The target is a KaiA C-terminal domain-containing protein from the Bacteroidota/Chlorobiota group.

Target sequence: MTDYRYILSDLKKHLQNKYGNSIKDVILFGSRARGDSMEFSDYDILIVLNTNYSWRDEDKILDLCYDIDLKYNILIDAHLISKNELNTIRGRQPVFINAIKSGIYA

Starting nanobody, numbered sequentially along the chain: ELQLVESGGGLVQAGGSLTVSCAASGFTFDNYTDHWSRQAPGKERELVATIRAGGRAFYADTVKGRFTISRDNAKNTLYLQMNSLKPEDTAMYYCARQIRGSNSKLYWGQGTQVTVSG

The predicted pose of the binder on its target:
């Protein structure tokens, strides 16, 4: 099996090729990060952006994630949040706080 | 309660065509990403095709140009049309449905066998 750290690094590089420095962090969380995943479980991935983003940006980022899905034979469940959103009610939800504090960074 | 049931598998000659179906039931949302994967004996399950809620499709290089994923939202049924079949396409074919969200969930069917002879 390919090491998930390698997959995360490749995903981050793939996103940065299109979006440059707008991609701040790529963080694996959930069952894969805790080491309690079931066979063929999703990769829960938080993508933190330095800039605000539109629904069109989200669509393009999801398309880039599908490239990684096909390359590594995985299923990514991608979640986006901007730095500006981190200080809002959305960014204070436990799932995002825990992913940022305890997730595995690319 | 949430179910995915594949059907339409069988024995087919190399060069032939086959369509497998996946009937979905119990799902209350329509924002899904759906997938076909396959697993040959002794091999790792591989992702074959993906279709997004808006209908955009993605394919593994090994099936590009030969396979087509589609979805009929009115019938809540996912399809995989397989043309120009090869013996290496022999596998158990599984549909999967991925609900988008912070507590996303991946649902799998039981599989339908496709055997390509010749």

All structures and binding outcomes here are computational predictions, and none has been measured.

One would expect the Arg56→Glu variant, compared with the starting design, to bind the target more weakly. Arg56, in the binder's CDR2 loop, lies against Asp63 of a target helix and forms a salt bridge with it. The variant has no reliably predicted pose, but glutamate would probably turn that attraction into repulsion. The starting design remains the baseline, the best design so far and the one on which each new substitution is made.

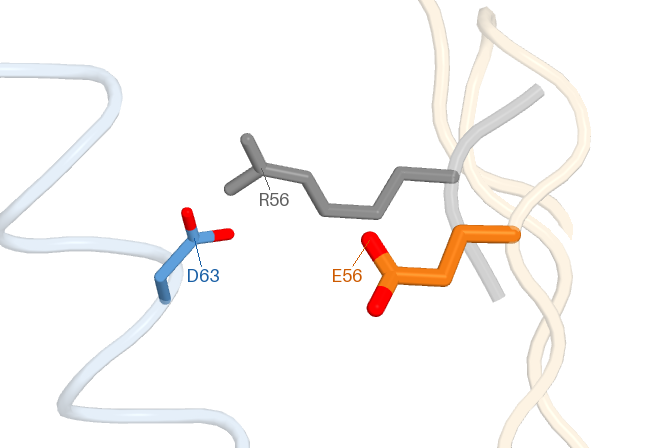
Arg56→Glu beside target Asp63, with the old side chain in gray, the new one in orange and the target in blue. In every panel, a dashed line is a polar contact in that particular model; the text follows the consensus of the predictions, so the two can differ.

For the Tyr59→Arg variant, predicted affinity relative to the baseline falls. This CDR2 tyrosine only grazes target Leu70, and the arginine design cannot be placed on the target with confidence. So slight a contact does not explain the loss. Tyr59 stays.

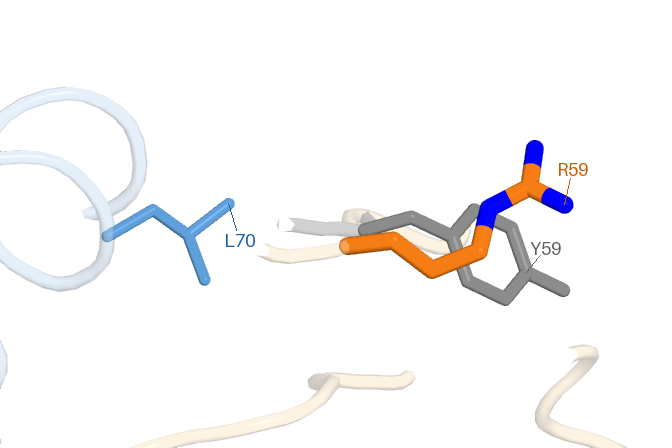
Tyr59→Arg near target Leu70.

Within the binder, the Arg52→Leu substitution decreases modelled affinity. Arg52, in CDR2, forms salt bridges with target Asp59 and Asp63 and rests against Asp59 and Tyr66. No dependable pose emerges with leucine, whose branched, nonpolar side chain may sit poorly beside these acidic residues. The baseline is unchanged.

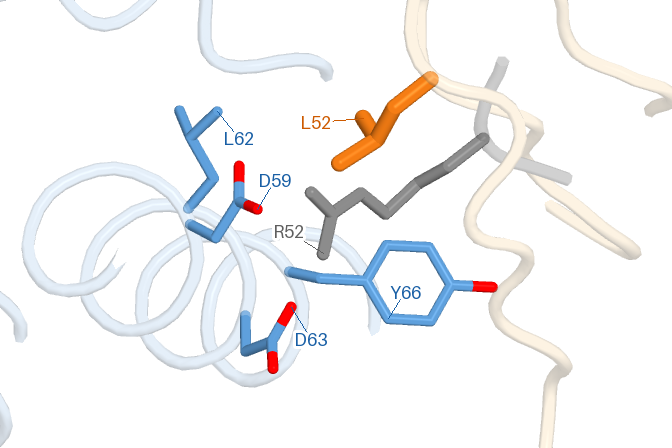
Arg52→Leu with target Asp59, Leu62, Asp63 and Tyr66.

Against the target, the Leu106→Glu form is predicted to perform worse than the baseline. Leu106, in CDR3, touches target Asp42 and Leu75. The variant's pose is uncertain, but a carboxylate seems a poor neighbour for either one, since it would repel the aspartate and offer little hydrophobic surface to the leucine. Leu106 is retained.

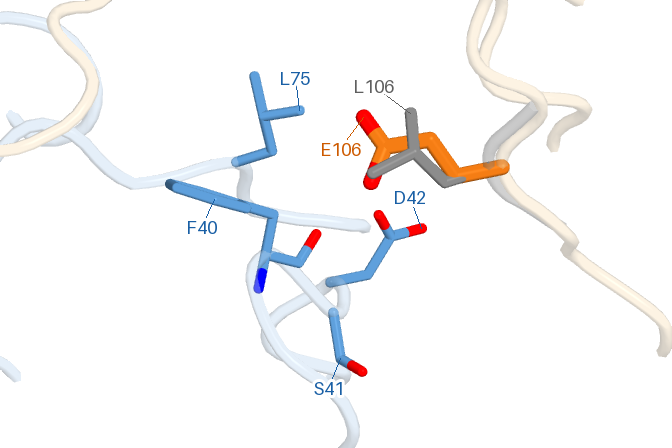
Leu106→Glu, overlaid on the earlier design's pose, with target Phe40, Ser41, Asp42 and Leu75.

The binder with Gln98→Arg is a far stronger predicted hit than the baseline. Glutamine at this CDR3 position hydrogen-bonds to the backbone of target Ile76. Arginine instead forms salt bridges with Asp42 and Asp77 and lies along the latter. Elsewhere, binder Arg100 gains a hydrogen bond to the backbone of target Ala78, while binder Leu106 loses its contacts with Asp42 and Leu75. A long, positive side chain that reaches two carboxylates plausibly outweighs the lost packing. This design becomes the baseline.

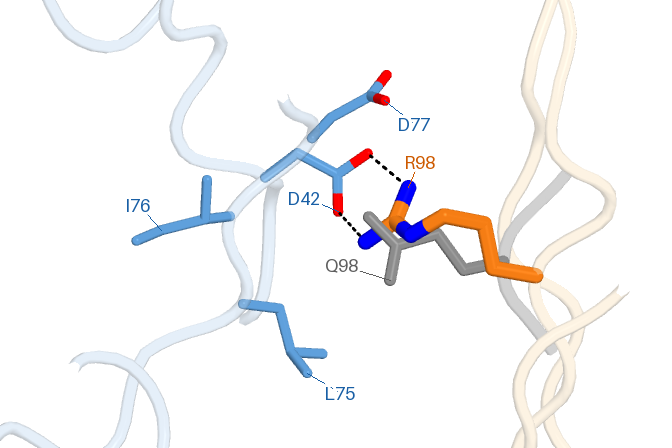
Gln98→Arg with target Asp42, Leu75, Ile76 and Asp77.

One would expect the Thr33→Val variant to bind more tightly than this baseline. Thr33, in CDR1, both touches target Tyr66 and hydrogen-bonds to it. Valine has nearly the same shape, with a methyl in place of the hydroxyl, and keeps only the packing. The site apparently prefers a nonpolar group, perhaps because the hydrogen bond does not repay the cost of removing water from the hydroxyl. Val33 is carried forward.

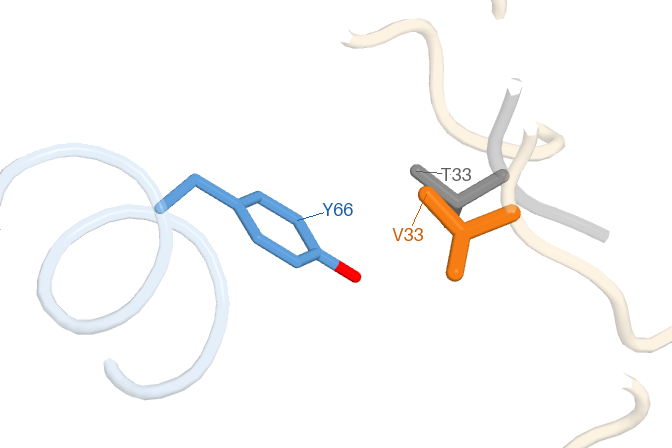
Thr33→Val beside target Tyr66.

For the Arg52→Trp variant, computed affinity falls sharply. In the baseline, Arg52 pairs with target Asp59 and Asp63 and leans on Asp63 and Tyr66. The tryptophan design yields no trustworthy pose. Taken with the leucine result, this suggests that the site tolerates hydrophobic bulk poorly. The substitution is dropped.

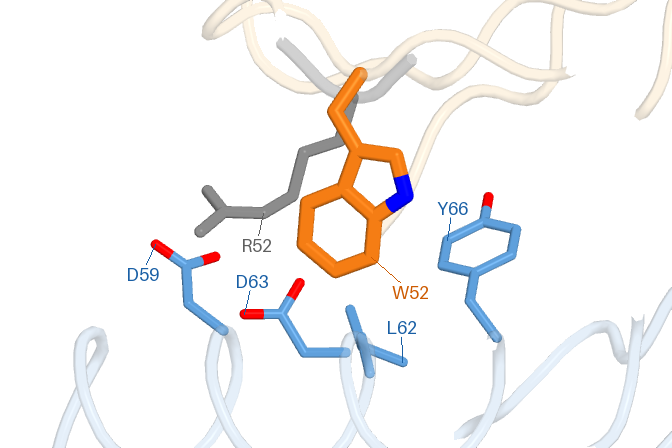
Arg52→Trp with target Asp59, Leu62, Asp63 and Tyr66.

The Val33→Met substitution greatly decreases the binder's predicted affinity. Methionine touches target Tyr66 as valine does, and binder Arg52 even gains packing against target Asp59, so the contacts alone do not explain the result. A long, flexible side chain may fit this spot less well than a compact one. Val33 stays.

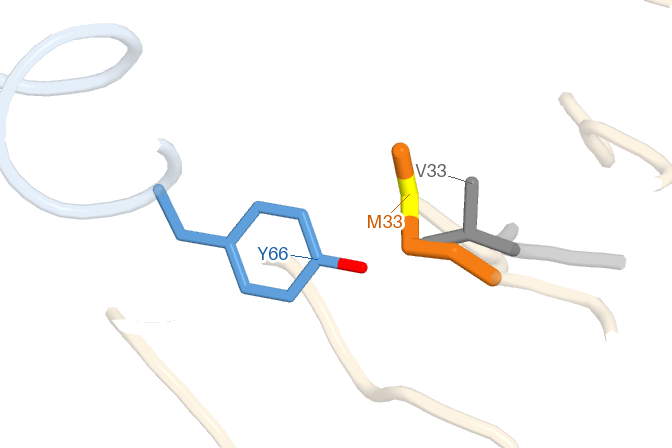
Val33→Met beside target Tyr66.

The form carrying both His35→Phe and Ser102→Asp is predicted to perform better than the baseline. In CDR1, phenylalanine preserves histidine's contact with target Leu75 while offering a less polar ring. In CDR3, Ser102 has no consistent partner, whereas aspartate forms a salt bridge with target Arg90, hydrogen-bonds to Gln93 and rests against Phe96. Binder Gly101 also gains a backbone hydrogen bond to target His79. Both substitutions make chemical sense, but because they arrive together, neither can be credited alone. Both enter the baseline.

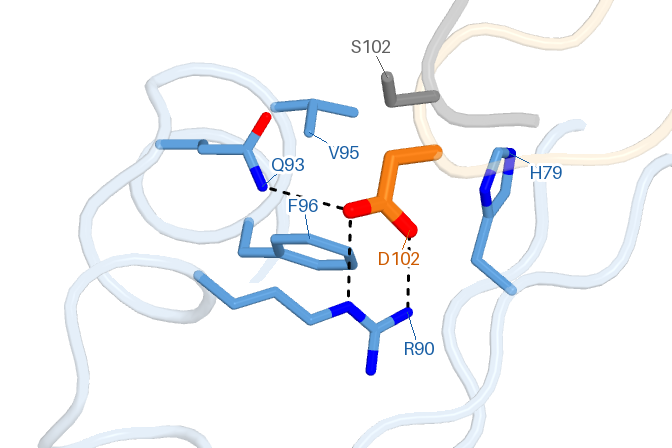
Ser102→Asp with target His79, Arg90, Gln93, Val95 and Phe96.

The binder with Val33→Thr is a far weaker predicted hit than the baseline. Threonine keeps the packing against target Tyr66 and restores the hydrogen bond, and binder Arg52 picks up packing against target Asp59. Added contacts therefore need not mean a better design. Valine is favored over threonine in two backgrounds, which supports a preference for a nonpolar group here, and it is retained.

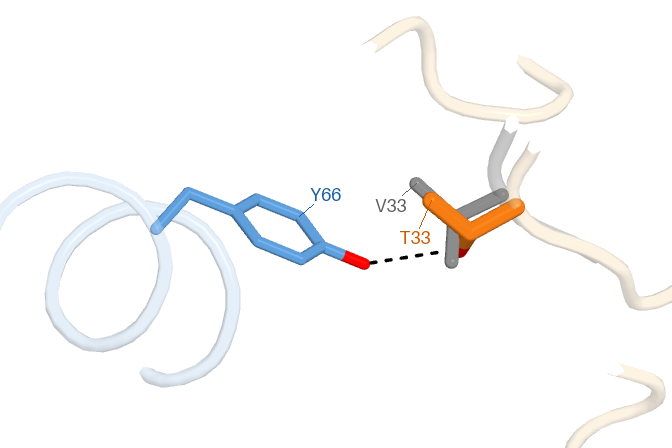
Val33→Thr beside target Tyr66.

One would expect the Phe35→Ala variant to bind much more weakly than the baseline. The phenylalanine ring lies against target Leu75, whereas alanine makes no lasting contact. Binder Thr50 also loses its packing against target Tyr66, so the ring probably both fills space and supports neighbouring contacts. This argues for bulk at position 35, though it does not compare phenylalanine with histidine. Phe35 stays.

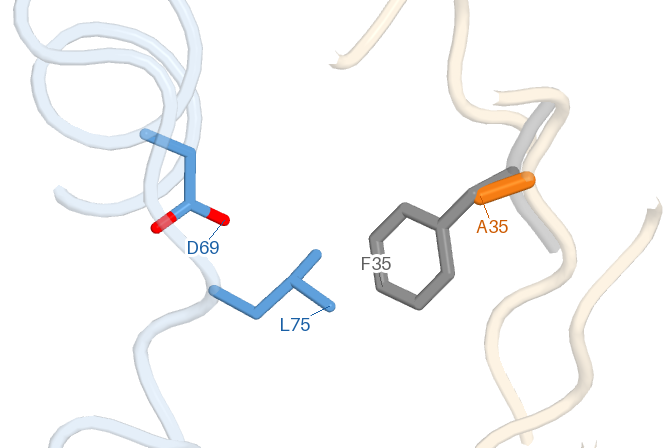
Phe35→Ala with target Asp69 and Leu75.

For the variant combining Arg52→Asp and Asp102→Thr, predicted affinity falls steeply. The baseline uses Arg52 to pair with target Asp59 and Asp63, and Asp102 to engage Arg90, Gln93 and Phe96. The variant cannot be positioned reliably. Aspartate at 52 would face like charges, and threonine at 102 cannot form a salt bridge, so either or both may be responsible. Neither is kept.

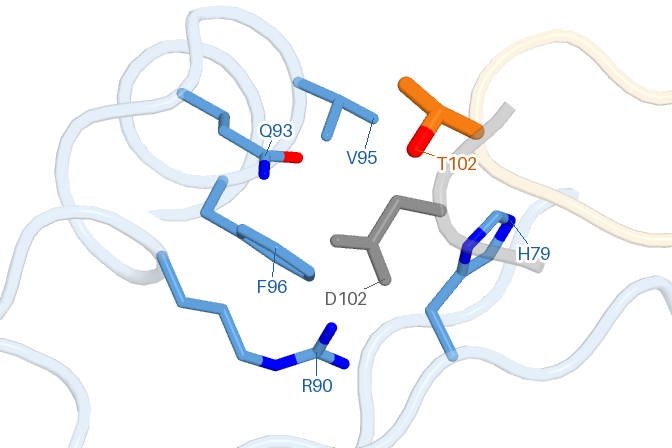
Asp102→Thr with target His79, Arg90, Gln93, Val95 and Phe96.

Within the binder, the Val33→Ile substitution decreases modelled affinity. Isoleucine still meets target Tyr66, and binder Arg52 gains packing against target Asp59 and a hydrogen bond to its backbone. No lost contact accounts for the decline. Since methionine also fares poorly, a reasonable inference is that even one carbon more than valine is too much. The baseline stands.

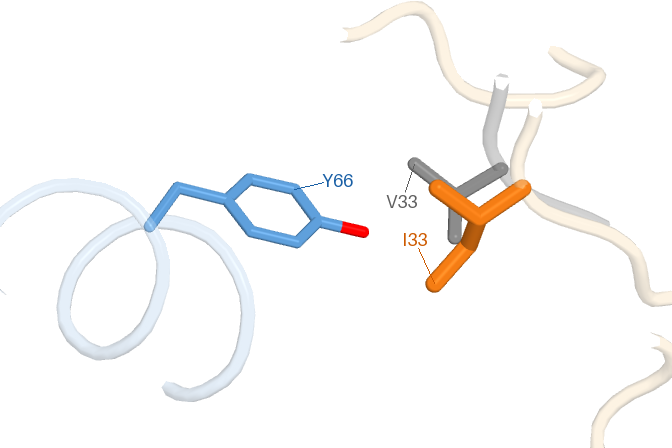
Val33→Ile beside target Tyr66.

Against the target, the Arg100→Gln form is expected to perform worse than the baseline. Arg100, in CDR3, forms a salt bridge with target Glu58, lies against Leu62 and hydrogen-bonds to the backbone of Ala78. The shorter, neutral glutamine merely brushes Leu62 and Tyr66. Binder Arg52 gains packing against target Asp59 and a hydrogen bond to its backbone, but these apparently cannot replace the lost charge and reach. Arg100 is retained.

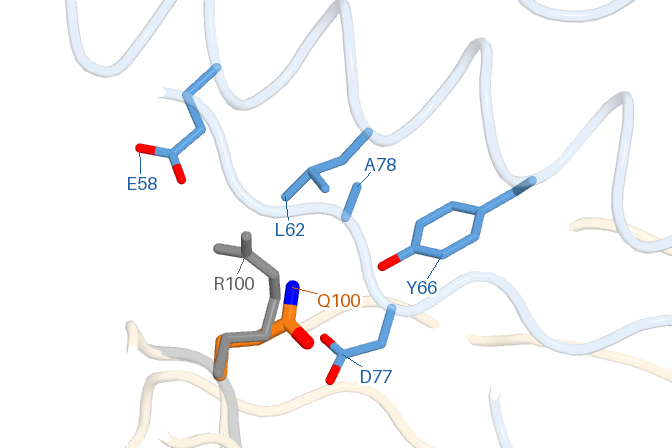
Arg100→Gln with target Glu58, Leu62, Tyr66, Asp77 and Ala78.

The binder with Arg98→Lys is a weaker predicted hit than the baseline. In this background, arginine forms a salt bridge with target Asp42 and touches Asp77. Lysine touches and pairs with Asp77 and hydrogen-bonds to the backbone of Ile76, but gives up Asp42. The hydrogen bonds from binder Gly101 to target His79 and from binder Asp102 to target Gln93 also disappear. Positive charge alone thus seems insufficient, and arginine's broad guanidinium group may help position the rest of CDR3. Arg98 stays.

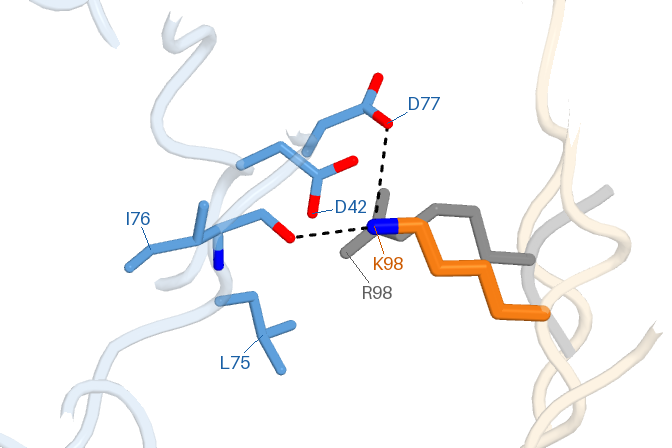
Arg98→Lys with target Asp42, Leu75, Ile76 and Asp77.

One would expect the Arg52→Ser variant to bind more tightly than the baseline. Serine keeps the contact with target Tyr66 but loses the salt bridges to Asp59 and Asp63 and the packing against Asp63, so its own contacts do not explain the gain. Both acids still have partners, however: binder Arg56 pairs with Asp63, and Arg100 with Asp59 as well as Glu58. Arginine at 52 may therefore be dispensable, and a small, neutral, polar residue may fit where leucine and tryptophan do not. Ser52 is kept.

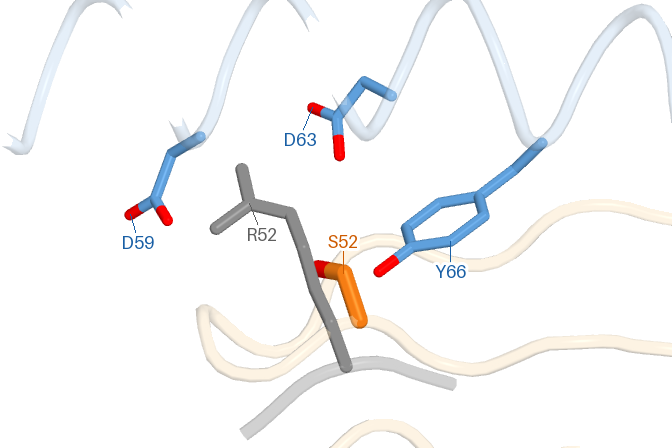
Arg52→Ser with target Asp59, Asp63 and Tyr66.

The best design overall carries Thr33→Val, His35→Phe, Arg52→Ser, Gln98→Arg and Ser102→Asp. Its interface is modelled with confidence, and it is predicted to bind far better than the starting design.

Final sequence: ELQLVESGGGLVQAGGSLTVSCAASGFTFDNYVDFWSRQAPGKERELVATISAGGRAFYADTVKGRFTISRDNAKNTLYLQMNSLKPEDTAMYYCARRIRGDNSKLYWGQGTQVTVSG

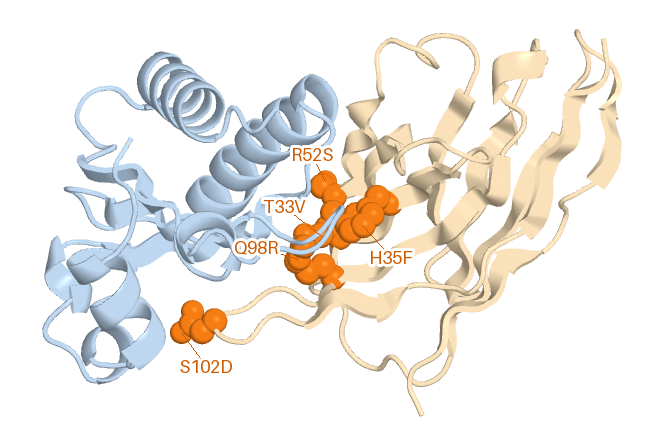
The final complex, with the target in pale blue, the binder in pale orange and the side chains that differ from the start as orange spheres.

The predictions favor a binder that meets this target's acidic residues with well-placed arginines: binder position 56 for Asp63, position 98 for Asp42 and Asp77, and position 100 for Glu58 and Asp59. Aspartate at binder position 102 complements target Arg90, although its contribution is never isolated.

They also favor closely fitted packing around target Tyr66 and Leu75. Tyr66 is best served by a compact, nonpolar valine at binder position 33 and a small serine at 52, alongside binder Thr50 and Phe58. Leu75 suits a ring at position 35. Framework Leu47 and Trp108 also cover target Leu75 and Phe40, and framework Arg45 contacts Phe40 and Asn73, though these binder positions are not varied.

The choices to avoid, by these predictions, are glutamate at binder position 56 or 106, hydrophobic bulk at 52, a polar or larger residue at 33, alanine at 35, arginine at 59, and shorter stand-ins for arginine at 98 and 100.